Replacements in a minibinder against a Fusobacterium PRD domain-containing protein

The starting design is a 63-residue minibinder that lays two helices against a mostly helical face of its target, a PRD domain-containing protein from Fusobacterium.

Target sequence, possibly one domain of the protein: MKELLKDVQTRLKMSDEEFDMYLPDAEHTTKILKEEKIEFLPDFKLVFYAHMISLAKRLKEDIALDCGDDCPEDEVEREAIEVSEKIIIPLAEKYKRDLNRMEIVLAAIQLQLAMEMQKEN

Starting design: EEEDEDEDDDEDEREEIIEEIPKLFVFLIQFYVNGDDGDDDDIIIFAYWYIYLFRLFKRAIRK

On the binder's first helix, I21, P22, F25, V26 and I29 cover the target's stretch from D43 to H51, while Q30 and N34 hydrogen-bond to target R11. On the second helix, Y50 hydrogen-bonds to target H51 and Q110, F54 and F57 lie against a nonpolar patch around target L113, and R55 pairs with target E75. All structures here are computed, as is every judgment that binding rises, falls or holds; nothing is measured.

1. V26→L and Q30→V, placed in the starting design, favorably shift predicted binding. L26 keeps target R11 and L46 but leaves V47, and V30 rests against R11 without the glutamine's hydrogen bond. Binder F25 also reaches target L113. A closer nonpolar fit may outweigh the lost bond, and this variant becomes the current lead.

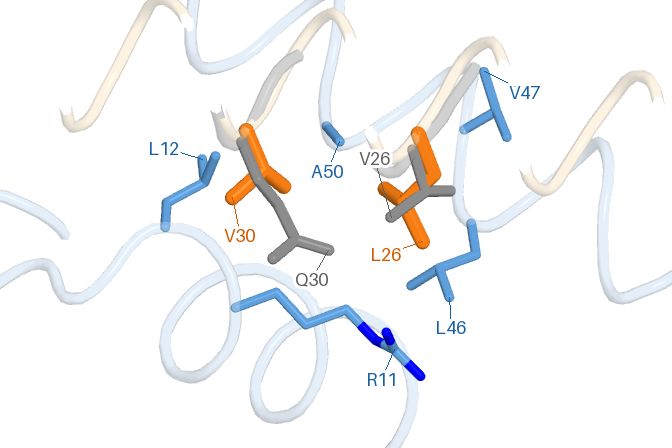
V26→L and Q30→V near target R11, L46 and V47, with old side chains gray, new ones orange and target residues blue. Each close-up shows one of several predicted models, with close polar atoms joined by dashes; the discussion ignores those that don't recur across predictions.

2. The variant F25→W, F54→A, F57→E shows a large loss in predicted affinity. No reliable binding mode emerges. All three phenylalanines touch target L113 in the current lead, so enlarging one, truncating another and charging the third probably dismantles a shared hydrophobic cluster.

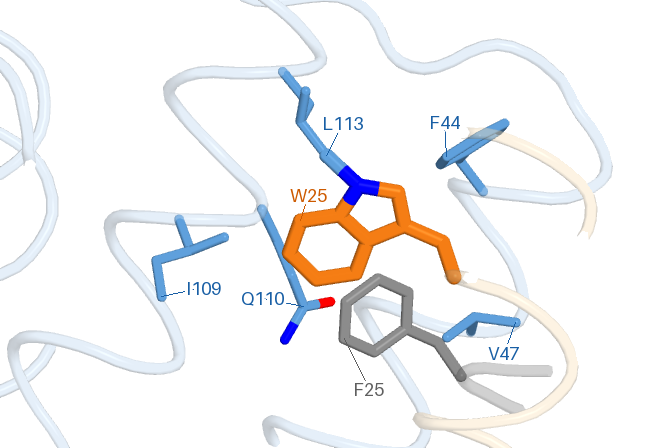
F25→W beside target V47, Q110 and L113.

3. Should E19→K and Y32→F be made, recognition is expected to continue essentially unaltered. Neither position holds a steady contact with the target before or after, which fits the indifference. The current lead stays.

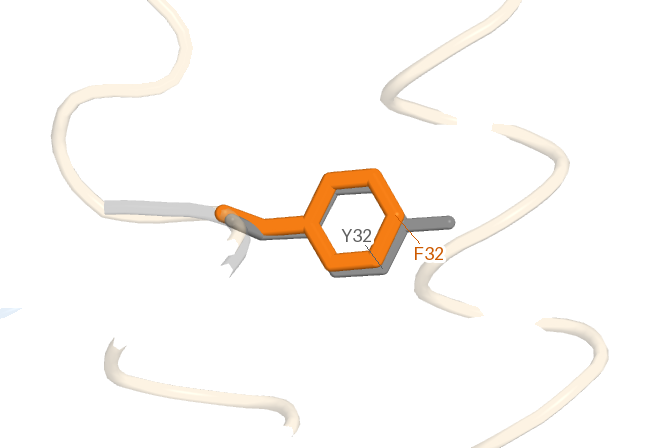
Y32→F, with no target residue close enough to draw.

4. Placing F25→I, I29→S and K58→E in the current lead shifts modelled binding sharply for the worse. The binder has no dependable placement. The smaller side chains presumably cover target V47, A50 and H51 less well, and E58 puts an acid where lysine pairs with target E75.

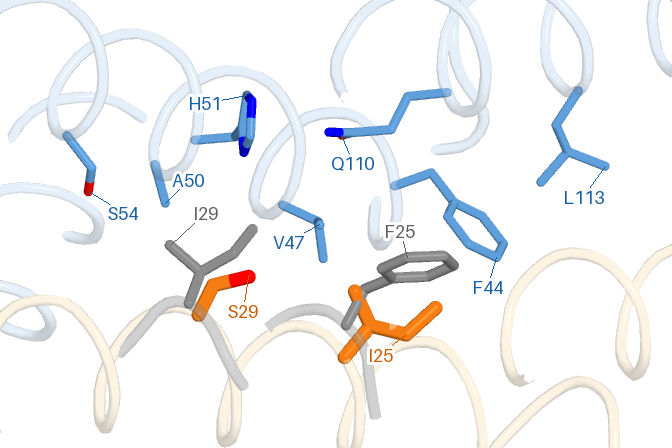
F25→I and I29→S near target V47, A50, H51 and L113.

5. For P22→G, V33→E and F46→Y, the computed result is no real change in affinity. E33 keeps target L12 and S54, adding a hydrogen bond to S54 and a salt bridge to K57. Y46 lies on target L65 as phenylalanine does, but G22 gives up most of proline's contact with target D43 and F44. Gains and losses may cancel, and the set is not kept.

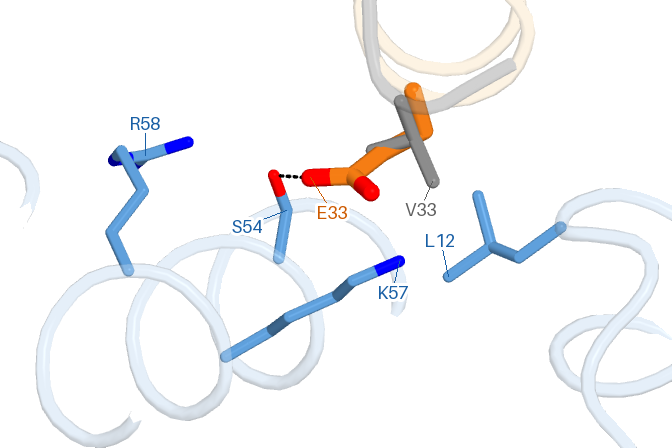
V33→E among target L12, S54 and K57.

6. With P22→H and R55→K, predicted recognition deteriorates severely. The model cannot seat the binder with any certainty. Histidine may be too bulky for proline's place against target D43 and F44, or lysine may not reproduce arginine's salt bridges, here to target D70 and E75.

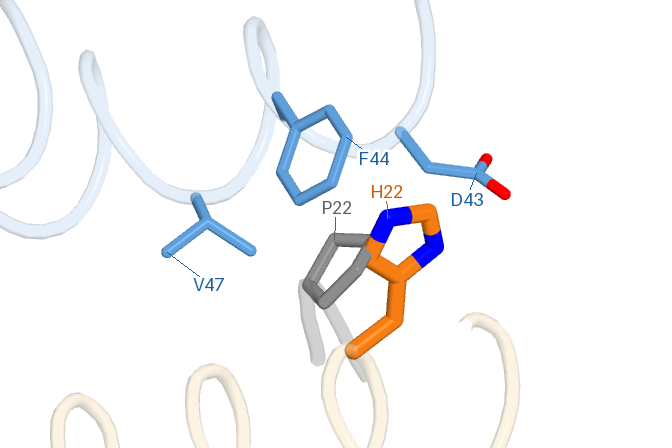
P22→H beside target D43, F44 and V47.

7. Y50→F and F54→N, introduced together, shift predicted binding very unfavorably. The complex is left without a trustworthy arrangement. Phenylalanine lacks the hydroxyl that bonds to target H51 and Q110, and asparagine is a small, polar substitute for a ring against target V76, I109 and L113. Either could be responsible.

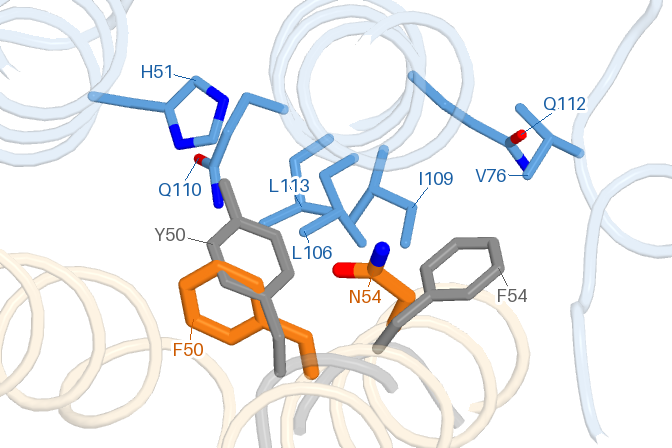
Y50→F and F54→N, laid onto the earlier design's pose, near target H51, I109, Q110 and L113.

8. The variant R14→K, I18→L, A47→I gives a gain in computed affinity. I47 settles against target M102, which alanine only grazes, and K14 forms a salt bridge with target E120. L18 leaves target M117 and merely brushes F44, while binder Y50 gains a hydrogen bond to the backbone of target L106. Filling the space by M102 plausibly helps, and all three replacements carry forward.

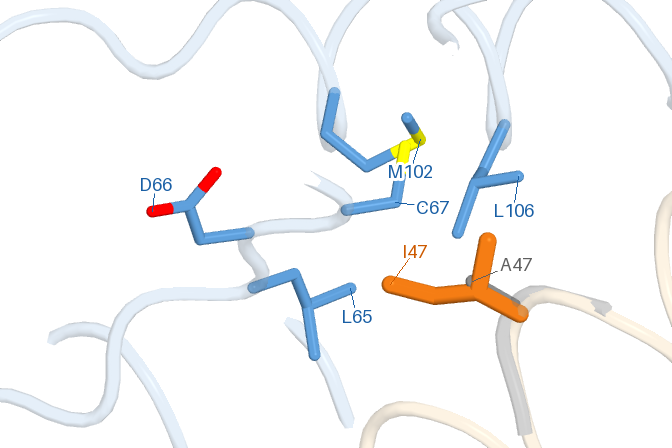
A47→I near target L65, M102 and L106.

9. Should V33→H and D40→K be made, recognition is predicted to improve. H33 keeps valine's contacts with target L12 and S54, reaches K57, and hydrogen-bonds to S54 and the L12 backbone. Binder N34 regains its bond to the backbone of target R11, and binder Y32 now meets target L65. Position 40 has no steady contact either way, so histidine is the likelier contributor, though it is not tested alone. This becomes the current lead.

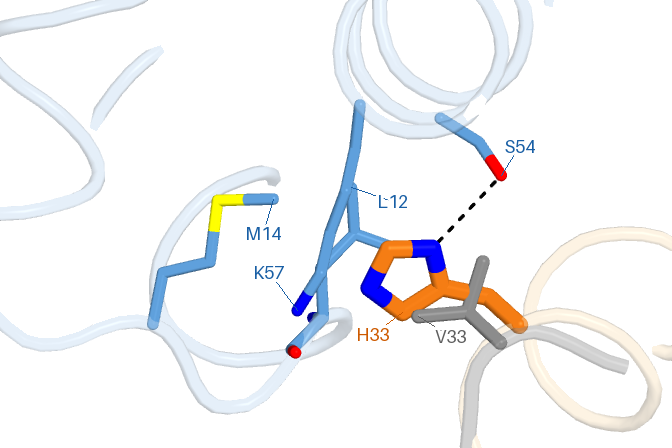
V33→H among target L12, S54 and K57.

10. P22→Y, H33→W, F54→M and F57→I, placed in the current lead, greatly weaken modelled binding. No convincing complex forms. Large rings replace proline and the hydrogen-bonding histidine, while two rings leave the patch around target L113, so crowding and lost coverage are both possible.

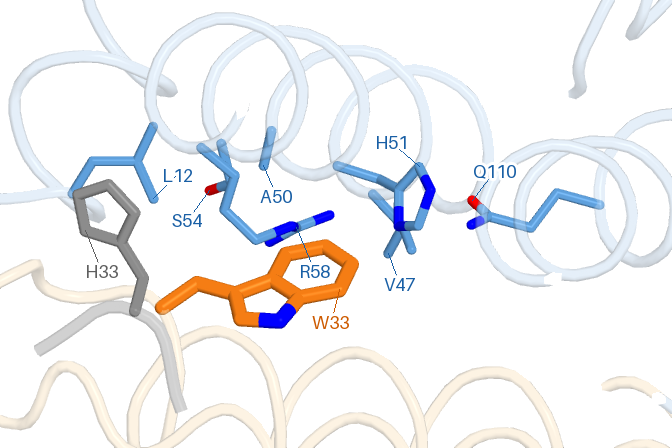
H33→W near target L12, H51 and S54.

11. The variant K14→R, I61→V registers no appreciable change in predicted affinity. R14 loses the salt bridge to target E120, and V61 slips off target E116 to skim E120. These peripheral contacts seem to count for little, which argues against the lysine driving the gain in step 8. The current lead stands.

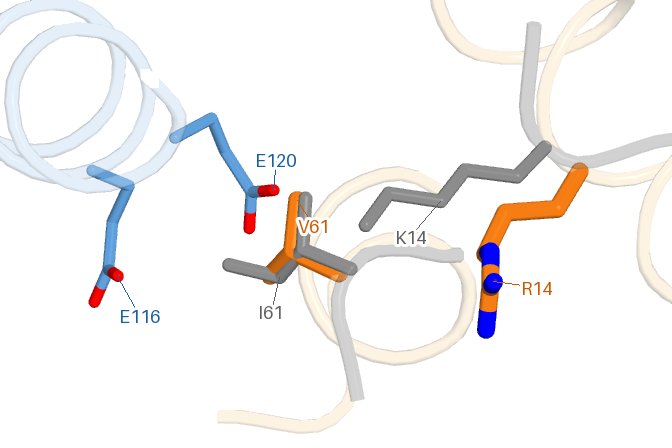
I61→V and K14→R near target E116 and E120.

12. If P22→W, N34→Q, Y50→K and K58→R are made, recognition is expected to deteriorate badly. The binder's position becomes uncertain. Lysine would put a charge where tyrosine's ring lies against target L106 and I109, and tryptophan may crowd target F44. The milder replacements, beside target R11 and E75, cannot be judged separately.

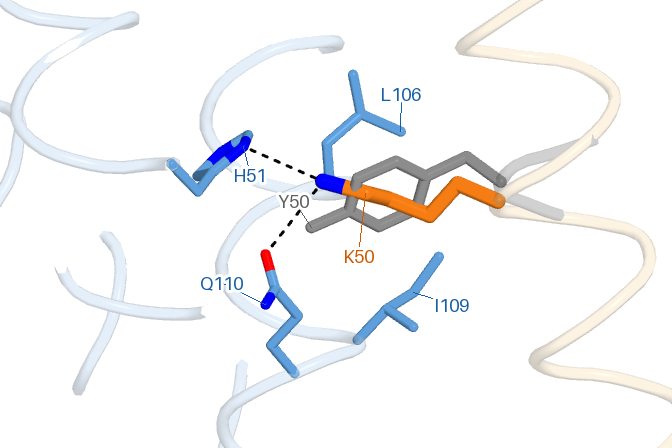
Y50→K among target H51, L106, I109 and Q110.

13. Placing L18→I, L26→E, Y50→N and I51→M in the current lead shifts predicted binding steeply downward. N50 retains only target L106 and loses tyrosine's hydrogen bonds. E26 gains a salt bridge to target R11 but abandons L46 and V47. M51 extends from target P72 to E75 and I109, and position 18 stays marginal. The new contacts apparently cannot repay the lost ones.

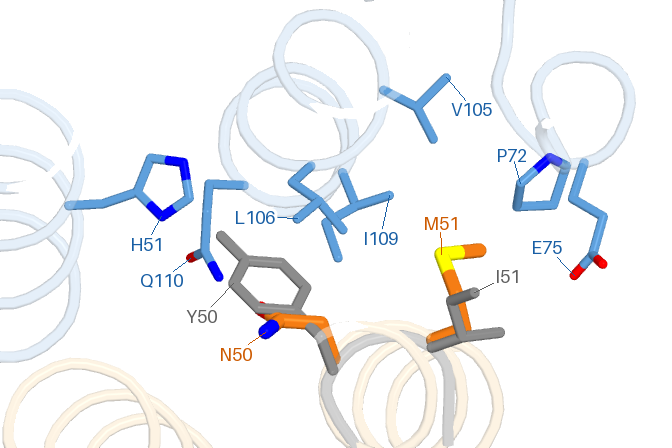
Y50→N and I51→M near target H51, P72, L106 and I109.

14. For Y50→W with F57→Y, the model gives a large loss in affinity. W50 keeps tyrosine's neighbors and the bond to the target's L106 backbone, but not the hydrogen bonds to target H51 and Q110. Y57 holds target L113 and M117 but loses E116, and binder F25 comes off L113. Aromatic character alone seems insufficient at one or both positions.

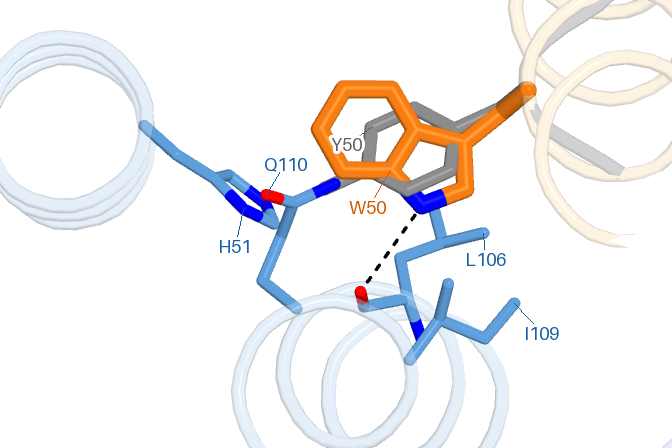
Y50→W among target H51, L106, I109 and Q110.

15. Should F25→A, I47→M, R55→Y and K58→I be made, predicted recognition falls off heavily. A25 touches target V47 but cannot reach L113, and M47 loses steady contact with target L65, C67 and M102. Both salt bridges to target E75 disappear. Nonpolar coverage and charge pairing go together here, so their shares are unknown.

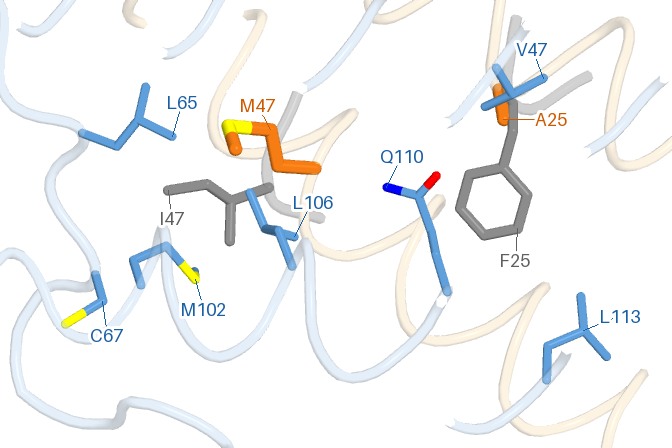
I47→M and F25→A near target V47, L65, M102 and L113.

16. E19→K, Y32→F, D42→A and I51→A, placed in the current lead, favorably shift computed binding. F32 adds target R58 to its contact with L65, A51 still touches target P72, and binder F46 gains target L106, although binder I47 loses target L65 and C67. Positions 19 and 42 make no steady contact. The first two replacements are neutral in step 3, in an earlier background, and the contacts do not single out a cause. All four are kept.

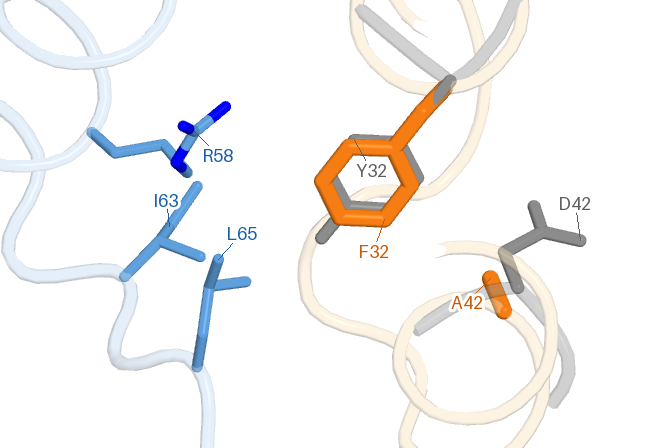
Y32→F and D42→A near target R58, I63 and L65.

17. The variant L26→M, N34→D, F54→R, R55→Q shows a large drop in predicted affinity. R54 bonds to target E116 and the E75 backbone but deserts V76, I109 and L113. Q55 loses the salt bridge to target E75, and D34 loses the bond to the target's R11 backbone. M26 adds target A50, which appears to be little compensation.

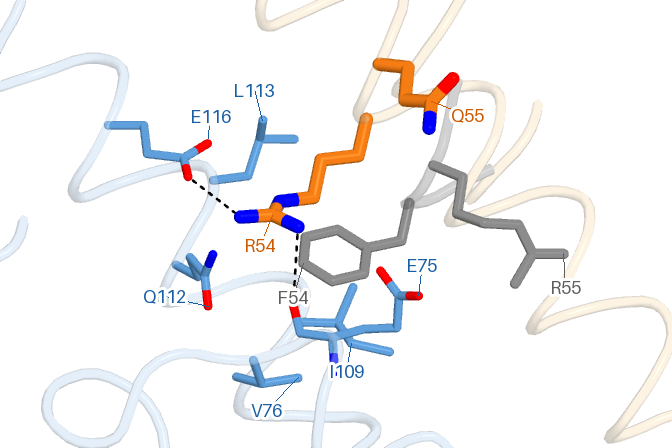
F54→R and R55→Q near target E75, I109, L113 and E116.

18. With P22→I, F32→Q and H33→M, recognition is expected to deteriorate markedly. M33 keeps only target L12 and loses histidine's hydrogen bonds, Q32 just skims target R58 and L65, and I22 trades target D43 for V47. The binder shifts, and its I21, L26 and V30 all lose contacts, suggesting that the replaced residues help seat the first helix.

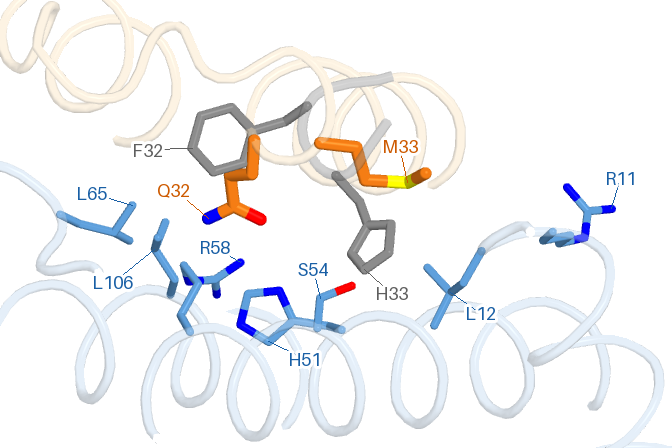
H33→M and F32→Q near target L12, S54, R58 and L65.

19. F25→L, Y50→Q and F54→K, introduced into the current lead, shift predicted binding very unfavorably. L25 holds target V47 but not L113, Q50 loses the hydrogen bonds and only grazes target I109, and K54 retains only target E75. Flexible side chains apparently cannot cover the surface that these rings do.

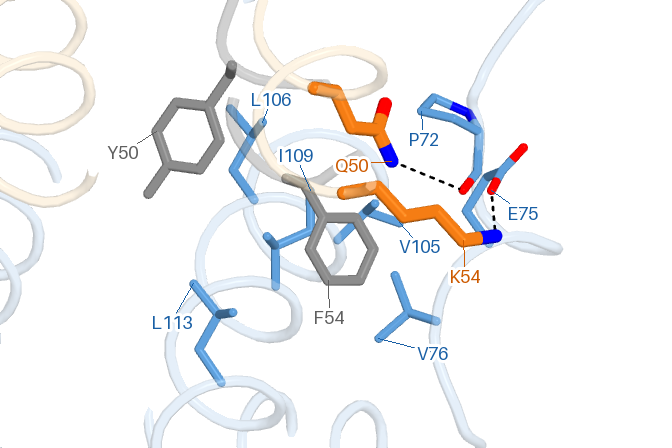
Y50→Q and F54→K near target E75, L106, I109 and L113.

The best design is the one from step 16, which also carries the replacements of steps 1, 8 and 9. It is predicted to bind far better than the start, with a confidently modelled interface.

Final design: EEEDEDEDDDEDEKEEILKEIPKLFLFLIVFFHNGDDGDKDAIIIFIYWYAYLFRLFKRAIRK

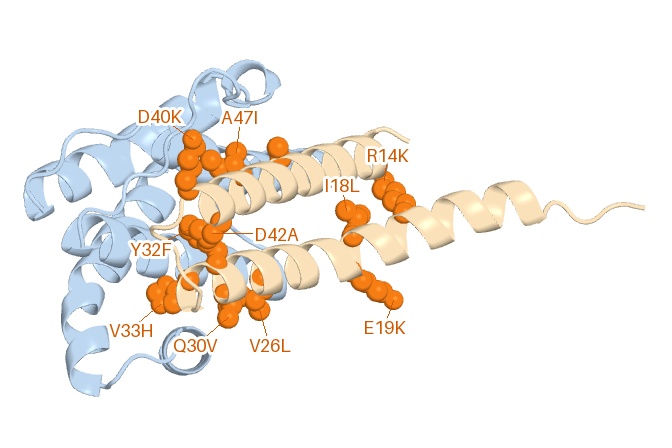
The final complex, with the target pale blue, the binder pale orange and side chains that differ from the start as orange spheres.

The predictions favor an aromatic center on the binder: F25, F54 and F57 around target L113, and Y50, whose ring lies against target L106 and I109 while its hydroxyl bonds to H51 and Q110. Every variant altering one of these fares far worse, though none is altered alone. Around that center they favor nonpolar binder residues: a compact P22 at target F44, L26 and V30 by target R11, I29 on target A50 and H51, F32 by target L65, and I47 on target M102. Alanine suffices at binder position 51.

At the edges, the predictions favor H33 bonding to target S54 and the L12 backbone, N34 bonding to the target's R11 backbone, and R55 and K58 paired with target E75. The binder's salt bridge to target E120 appears dispensable. They disfavor sets of replacements that put bulk at binder position 22, remove the positive charges facing target E75, or place small, polar or charged residues in the aromatic center, even when a new salt bridge comes in exchange.